The surface this nanobody covers is a patch of loops and strands, where exposed hydrophobic side chains lie beside a pair of arginines. It belongs to a bacterial pleckstrin homology domain-containing protein from Microbacteriaceae. Every structure and outcome here is a model's prediction, plausible but untested by experiment.

The target sequence is: MAQITRDGSDAVVTLSVFEKVEGLLASTRFSLSNVTSVEVLDDAHEQIKGWGRDFKLAGRYVPDTTAVGTFRNGEERGITLALVHSDTPRGLRIELSGEPYSRVVIGLADPETTKAEVFDD

The starting nanobody is: QVQLQESGGGLVQAGGSLRLSCAVSGSFFRILETGWYRQAPGKQREFVASINSGGSTNYRDSVKGRFTISRDNAKNTVYLQMNSLKPEDTAVYYCNAVVFRYDTDLNVADYWGQGTQVTVSS

The two are predicted to dock like this:
């Protein structure tokens, strides 16, 4: 399962081997100064509704349960990194500017703690 | 490296047609999506059309029914067929490709062509 941690002025998203293979992904990092918002998702499975054929660029999508890969942001035309699993119904939505991804949606067991530890001062 | 080369622009009268082409070349990549954007003088670049690796297409509403995006996977080439052209379609048209690169640690990137001018006279 993916983790997100702080390393100085950066956030580091560390992927499992299965996520890298399943999603055609690599672990990534982004500058905390490029974060424009961080939102707790009470239902990350709701967040990924409708992301199937029309929005998926690469990876795995199972309706209402799984999005692991690279997705388009609909009308915004940005690129989303999605790391949502069937057993991670809660998570974070992280908005970015100046990075290759414009959004990260990550399923987490305790998104409030992760938000505080990585993104809060 | 990934390189994009547009062609097919030019001057055409209103009601006419043009076909734009974009050849994608390079090594160690897989195309996730290709598309077309345009920019008229004094305006921001705007989305026109896209086609993803699964063949799903999206269009800006103002071109729906007039423009058709297609691709030839054997040639790594994407096309934009533009019919019933109007003066408001006048712009520089840019090809864009979103790729997965498997020769770097940062795997997702997008690339842009240099643009091709389309001018529609009334």

Numbering is sequential along each chain, not by an antibody scheme. Every swap is made in the binder, on the best design so far, called the parent.

We begin with L32I, S53T, D105S and V108L, which come out far behind in the prediction. Binder Leu32 and Val108 had rested on the target's Ala58 and Tyr101, while the other two positions only grazed the surface. The model cannot place the variant reliably, so no single swap can be blamed.

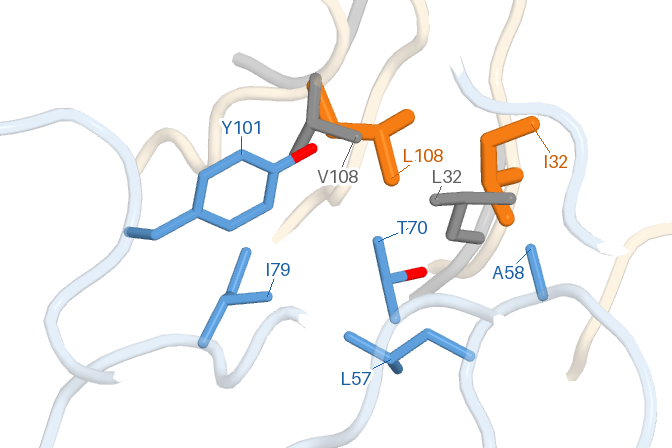
V108L and L32I near target Ala58 and Tyr101, with old side chains gray, new ones orange and target residues blue. Here and below, any dashes link polar atoms that lie close in one sampled model; some don't hold up in repeat predictions, and the text doesn't count them.

Round two makes L32I, E33G and F100Y, and the modelled interaction gets stronger. In CDR1, Ile32 adds target Leu57 and Thr70 to its Ala58 contact, while Gly33 gives up the salt bridges to target Arg72 and Arg77. In CDR3, Tyr100 hydrogen-bonds to the target's Thr70 and Leu24 backbone. The pose shifts, and binder Ser53 pairs backbone to backbone with target Leu57. Removing the glutamate may allow a closer fit, though the credit is shared. This becomes the parent.

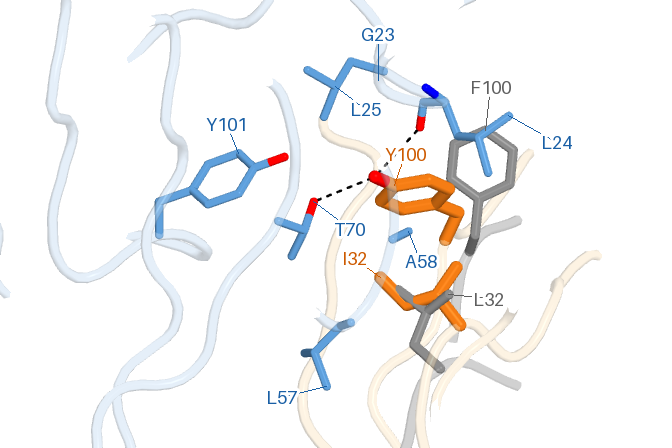
F100Y and L32I with target Leu24, Leu57, Ala58 and Thr70.

Next come I32F and A109D, a large predicted loss. Binder Ala109 had no lasting contact, but Ile32 sat against target Leu57, Ala58 and Thr70, where a ring may be too bulky. No credible complex emerges to check that.

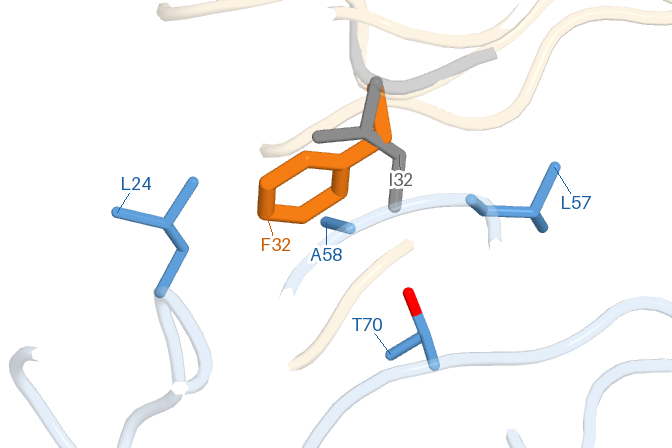
I32F beside target Leu57, Ala58 and Thr70.

With Y100R and V108L, we expect a much weaker binder. Arginine replaces the ring lying on target Leu24 with a flexible, charged chain, and leucine enlarges a side chain nestled against target Ile79, Pro100 and Tyr101. Either could explain why the pose becomes uncertain.

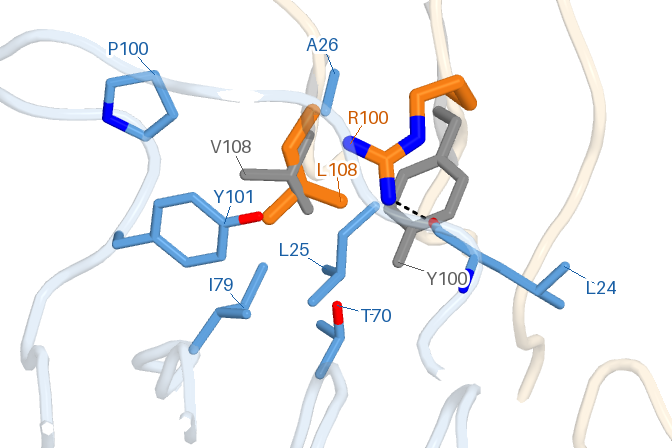
Y100R and V108L with target Leu24, Ile79, Pro100 and Tyr101.

Round five combines I32E, S53W, N58D and N96D and falls far behind in the prediction. It puts charge into a largely hydrophobic contact and bulk where CDR2 meets the target's Leu57 backbone. Binder Asn58 only brushed target Phe55, while Asn96 hydrogen-bonded to target Arg72. Aspartate might suit that arginine, but there is no dependable pose to tell us.

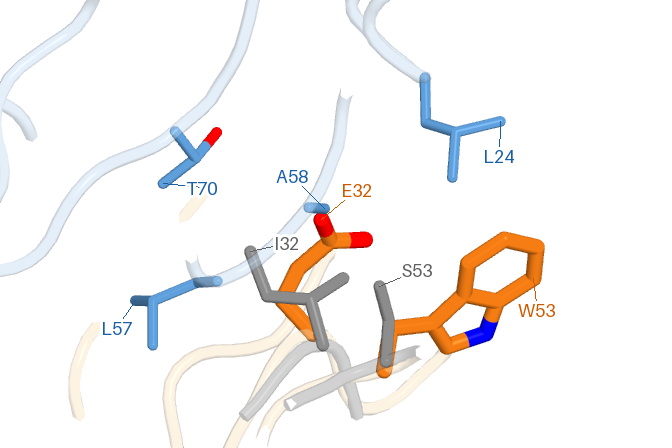
I32E and S53W around target Leu57, Ala58 and Thr70.

I32R, G33Q, Y100G and N107Y together make the modelled interaction much weaker. Binder Gly33 and Asn107 had only light contacts, but Ile32 and Tyr100 both engaged target Thr70 and nearby hydrophobic residues. Charging one and stripping the other plausibly costs the binder its defined position.

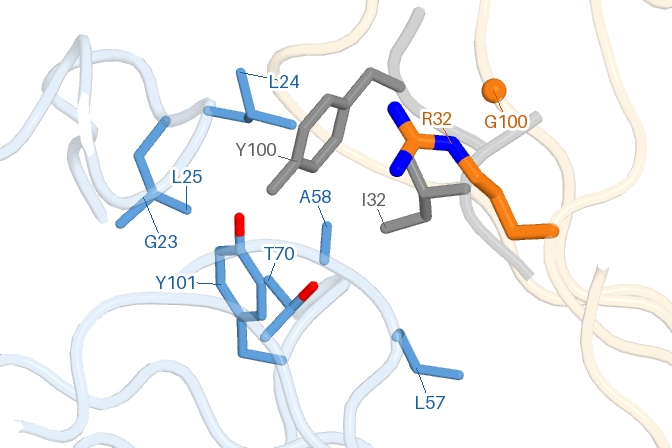
Y100G and I32R with target Leu24, Leu57 and Thr70.

In round seven, V98F, Y100F and A109M bring a steep predicted loss and no trustworthy pose. Binder Val98 had fitted against target Leu57 and Ile79, so a ring may crowd it. Phe100 lacks tyrosine's hydroxyl, although the starting design docked with it, and position 109 had no steady partner.

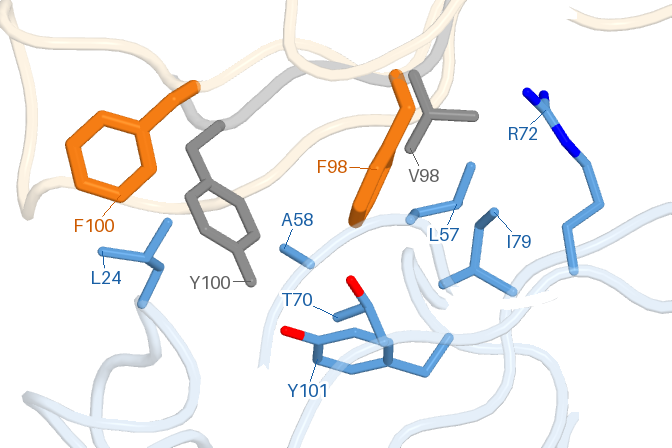
Y100F and V98F with target Leu24, Leu57, Thr70 and Ile79.

G33K with S53T is expected to be a far weaker binder. Both positions lay beside target Leu57. Lysine adds length and positive charge, and threonine adds a branch next to the backbone pairing. Crowding is a reasonable guess, but the docking is too uncertain to confirm it.

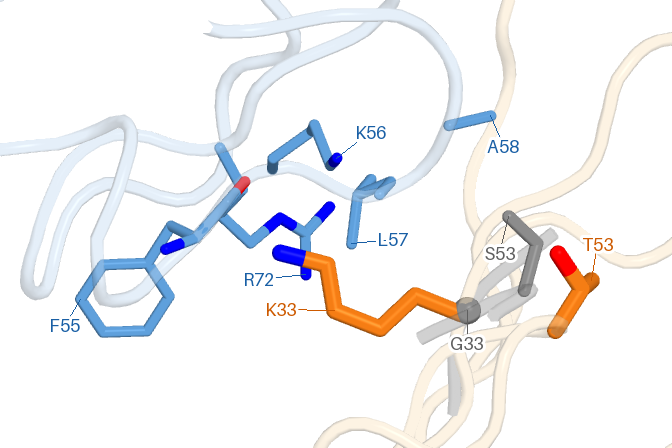
G33K and S53T near target Leu57 and Arg72, with the variant laid onto the parent's pose.

Round nine, N52W with S53I, also comes out far behind in the prediction. These small polar CDR2 residues had hydrogen-bonded to the backbone of target Lys56 and Leu57. Larger hydrophobic side chains probably suit that edge poorly, and the model settles on no pose.

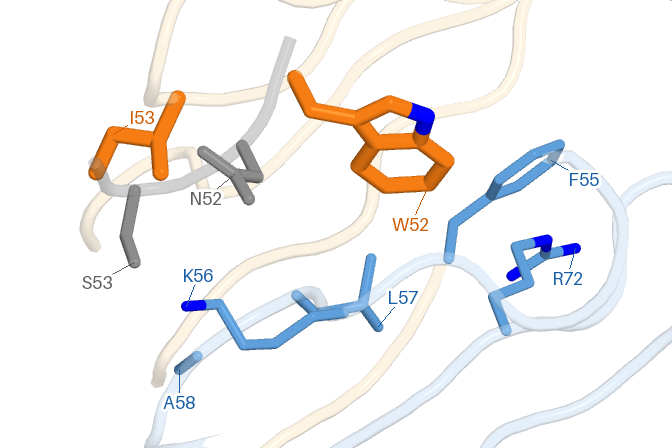
N52W and S53I along target Lys56 and Leu57.

For N96Q, Y100W and V108F, the modelled interaction weakens sharply. Each enlarges a CDR3 residue already engaged with the target: Asn96 with Arg72, Tyr100 with Leu24, and Val108 with Tyr101. The loop may lack the room, though no reliable complex shows where.

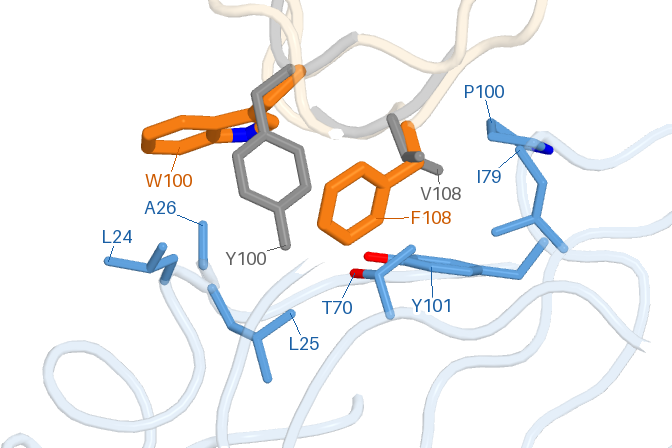
V108F and Y100W near target Leu24 and Tyr101, with the variant laid onto the parent's pose.

Round eleven brings N52S, N58L and N96S, a heavy predicted loss without a convincing pose. Binder Asn52 and Asn96 had hydrogen-bonded to the target's Lys56 backbone and Arg72, and serine may be too short to reach them. Asn58's contact was only glancing.

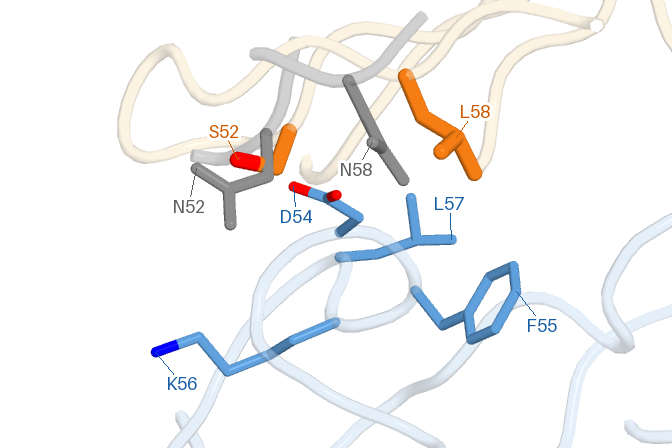
N52S and N58L with target Asp54, Phe55, Lys56 and Leu57.

Now S50G, D105N, L106G and D110N come out ahead in the prediction and give us a new parent. Binder Asn110 stays on target Ile79 but loses the salt bridge to Arg72, and Gly106 leaves target Pro100. Gly50 and Asn105 make only faint contacts. Binder Tyr100 also loses its bond to target Thr70, and Val108 some packing. The contacts do not explain this gain.

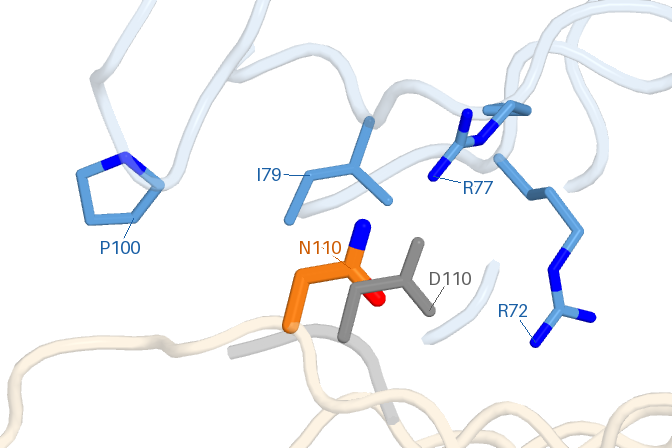
D110N with target Arg72, Arg77 and Ile79.

Round thirteen makes I32L, G106L, N107G and N110D, and we expect a weaker binder. Asp110 restores the salt bridge to target Arg72, and Leu32 keeps isoleucine's partners. However, binder positions 106 and 107 lose their light touch around target Ala26, and Tyr100 no longer rests on target Leu24. The salt bridge apparently cannot make up for the other changes.

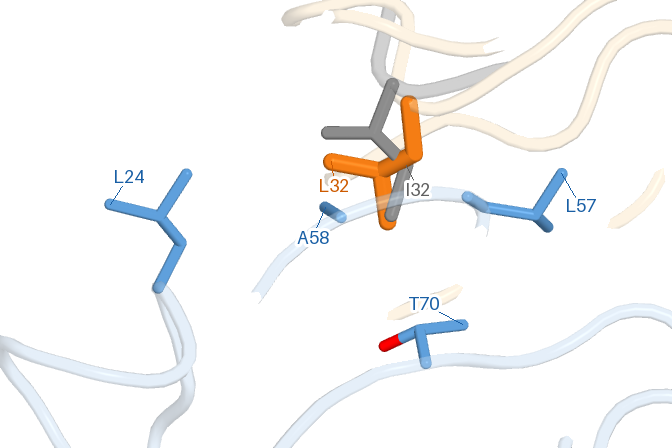
I32L beside target Ala58 and Thr70.

S53N, N96K and G106F produce a large predicted loss, leaving the pose unresolved. Lysine puts positive charge where binder Asn96 bonded to target Arg72, which may be repulsive. The other swaps add bulk beside the target's Leu57 backbone and Ala26 loop.

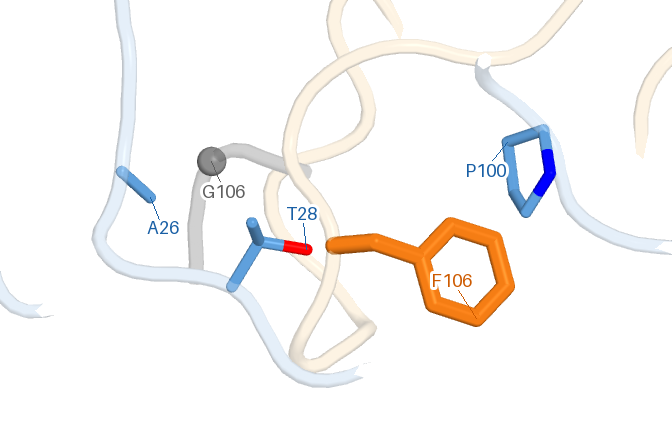
G106F near target Ala26, Thr28 and Pro100, with the variant laid onto the parent's pose.

With G35K, N52S, S56G and N107F, the modelled interaction gets weaker. The binder docks differently: Lys35 forms a salt bridge with target Glu99, Phe107 meets target Leu24, and positions 52 and 56 leave target Phe55. Gly35 had lain near target Arg72, so a lysine there may disfavor the parent's pose.

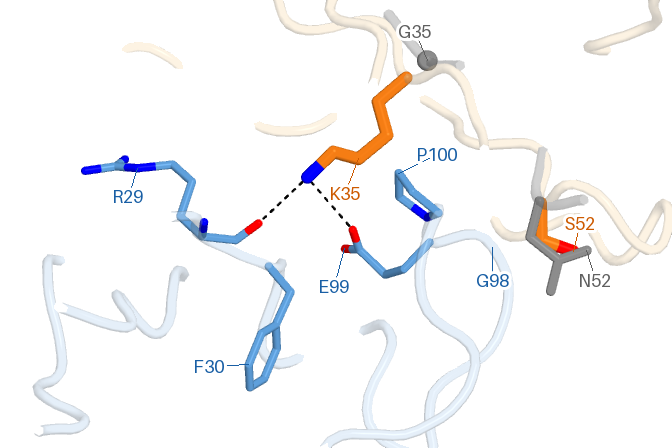
G35K and N52S near target Arg29, Glu99 and Pro100, with the parent laid onto the new pose.

Round sixteen pairs T34Y with T57I for a predicted gain, and both are kept. Binder Thr34 only skimmed target Arg72, whereas Tyr34 hydrogen-bonds to it through its own backbone. Ile57 loses a faint contact with target Phe55. Because the new bond does not use the ring, any benefit from these side chains may be indirect.

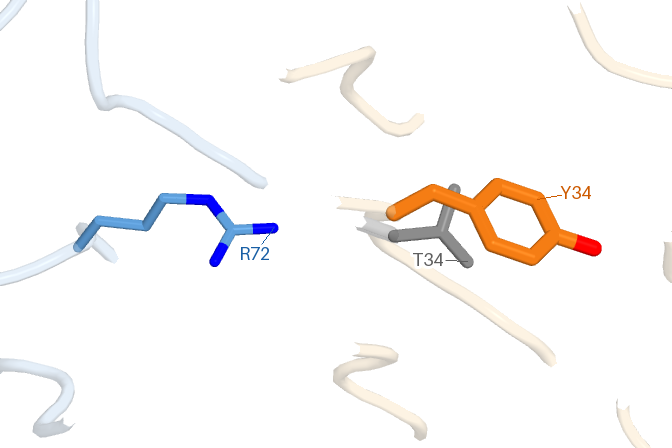
T34Y with target Arg72.

That design is the best overall, far ahead of the start in the prediction and with a confidently modelled interface. It carries L32I, E33G, T34Y, S50G, T57I, F100Y, D105N, L106G and D110N.

Its sequence is: QVQLQESGGGLVQAGGSLRLSCAVSGSFFRIIGYGWYRQAPGKQREFVAGINSGGSINYRDSVKGRFTISRDNAKNTVYLQMNSLKPEDTAVYYCNAVVYRYDTNGNVANYWGQGTQVTVSS

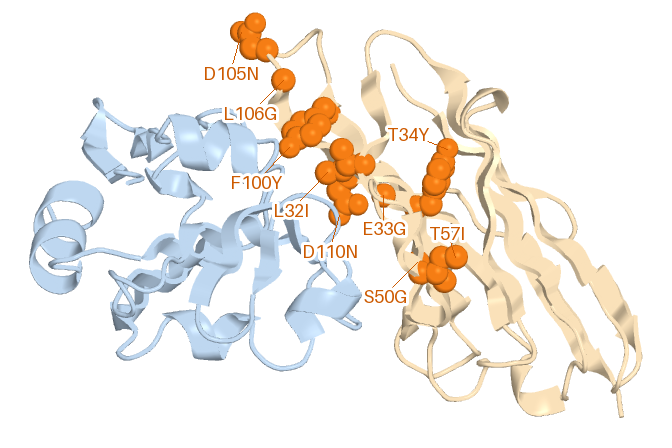
The final complex, with the target pale blue, the binder pale orange and side chains that differ from the start as orange spheres.

So what does this target want? The predictions favor compact hydrophobic side chains at binder positions 32, 98 and 108, covering target Leu57, Ala58, Ile79 and Tyr101, with binder Tyr100 on target Leu24. They favor glycine at 33 and small polar residues, Asn52 and Ser53, along the target's Lys56 and Leu57 backbone.

Target Arg72 is met by neutral partners: binder Asn96, Tyr37 and the Tyr34 backbone. Binder Asn110 bonds to the target's Arg77 backbone, and Asn58 to that of Asp54. The framework helps too, with Phe47 on target Phe55, Trp112 on target Arg77, and Arg60 paired with target Glu75.

The predictions argue against extra bulk at the snug positions, new positive charge near Arg72, and keeping a salt bridge for its own sake. Since the swaps always came in groups, these preferences describe combinations more securely than single residues.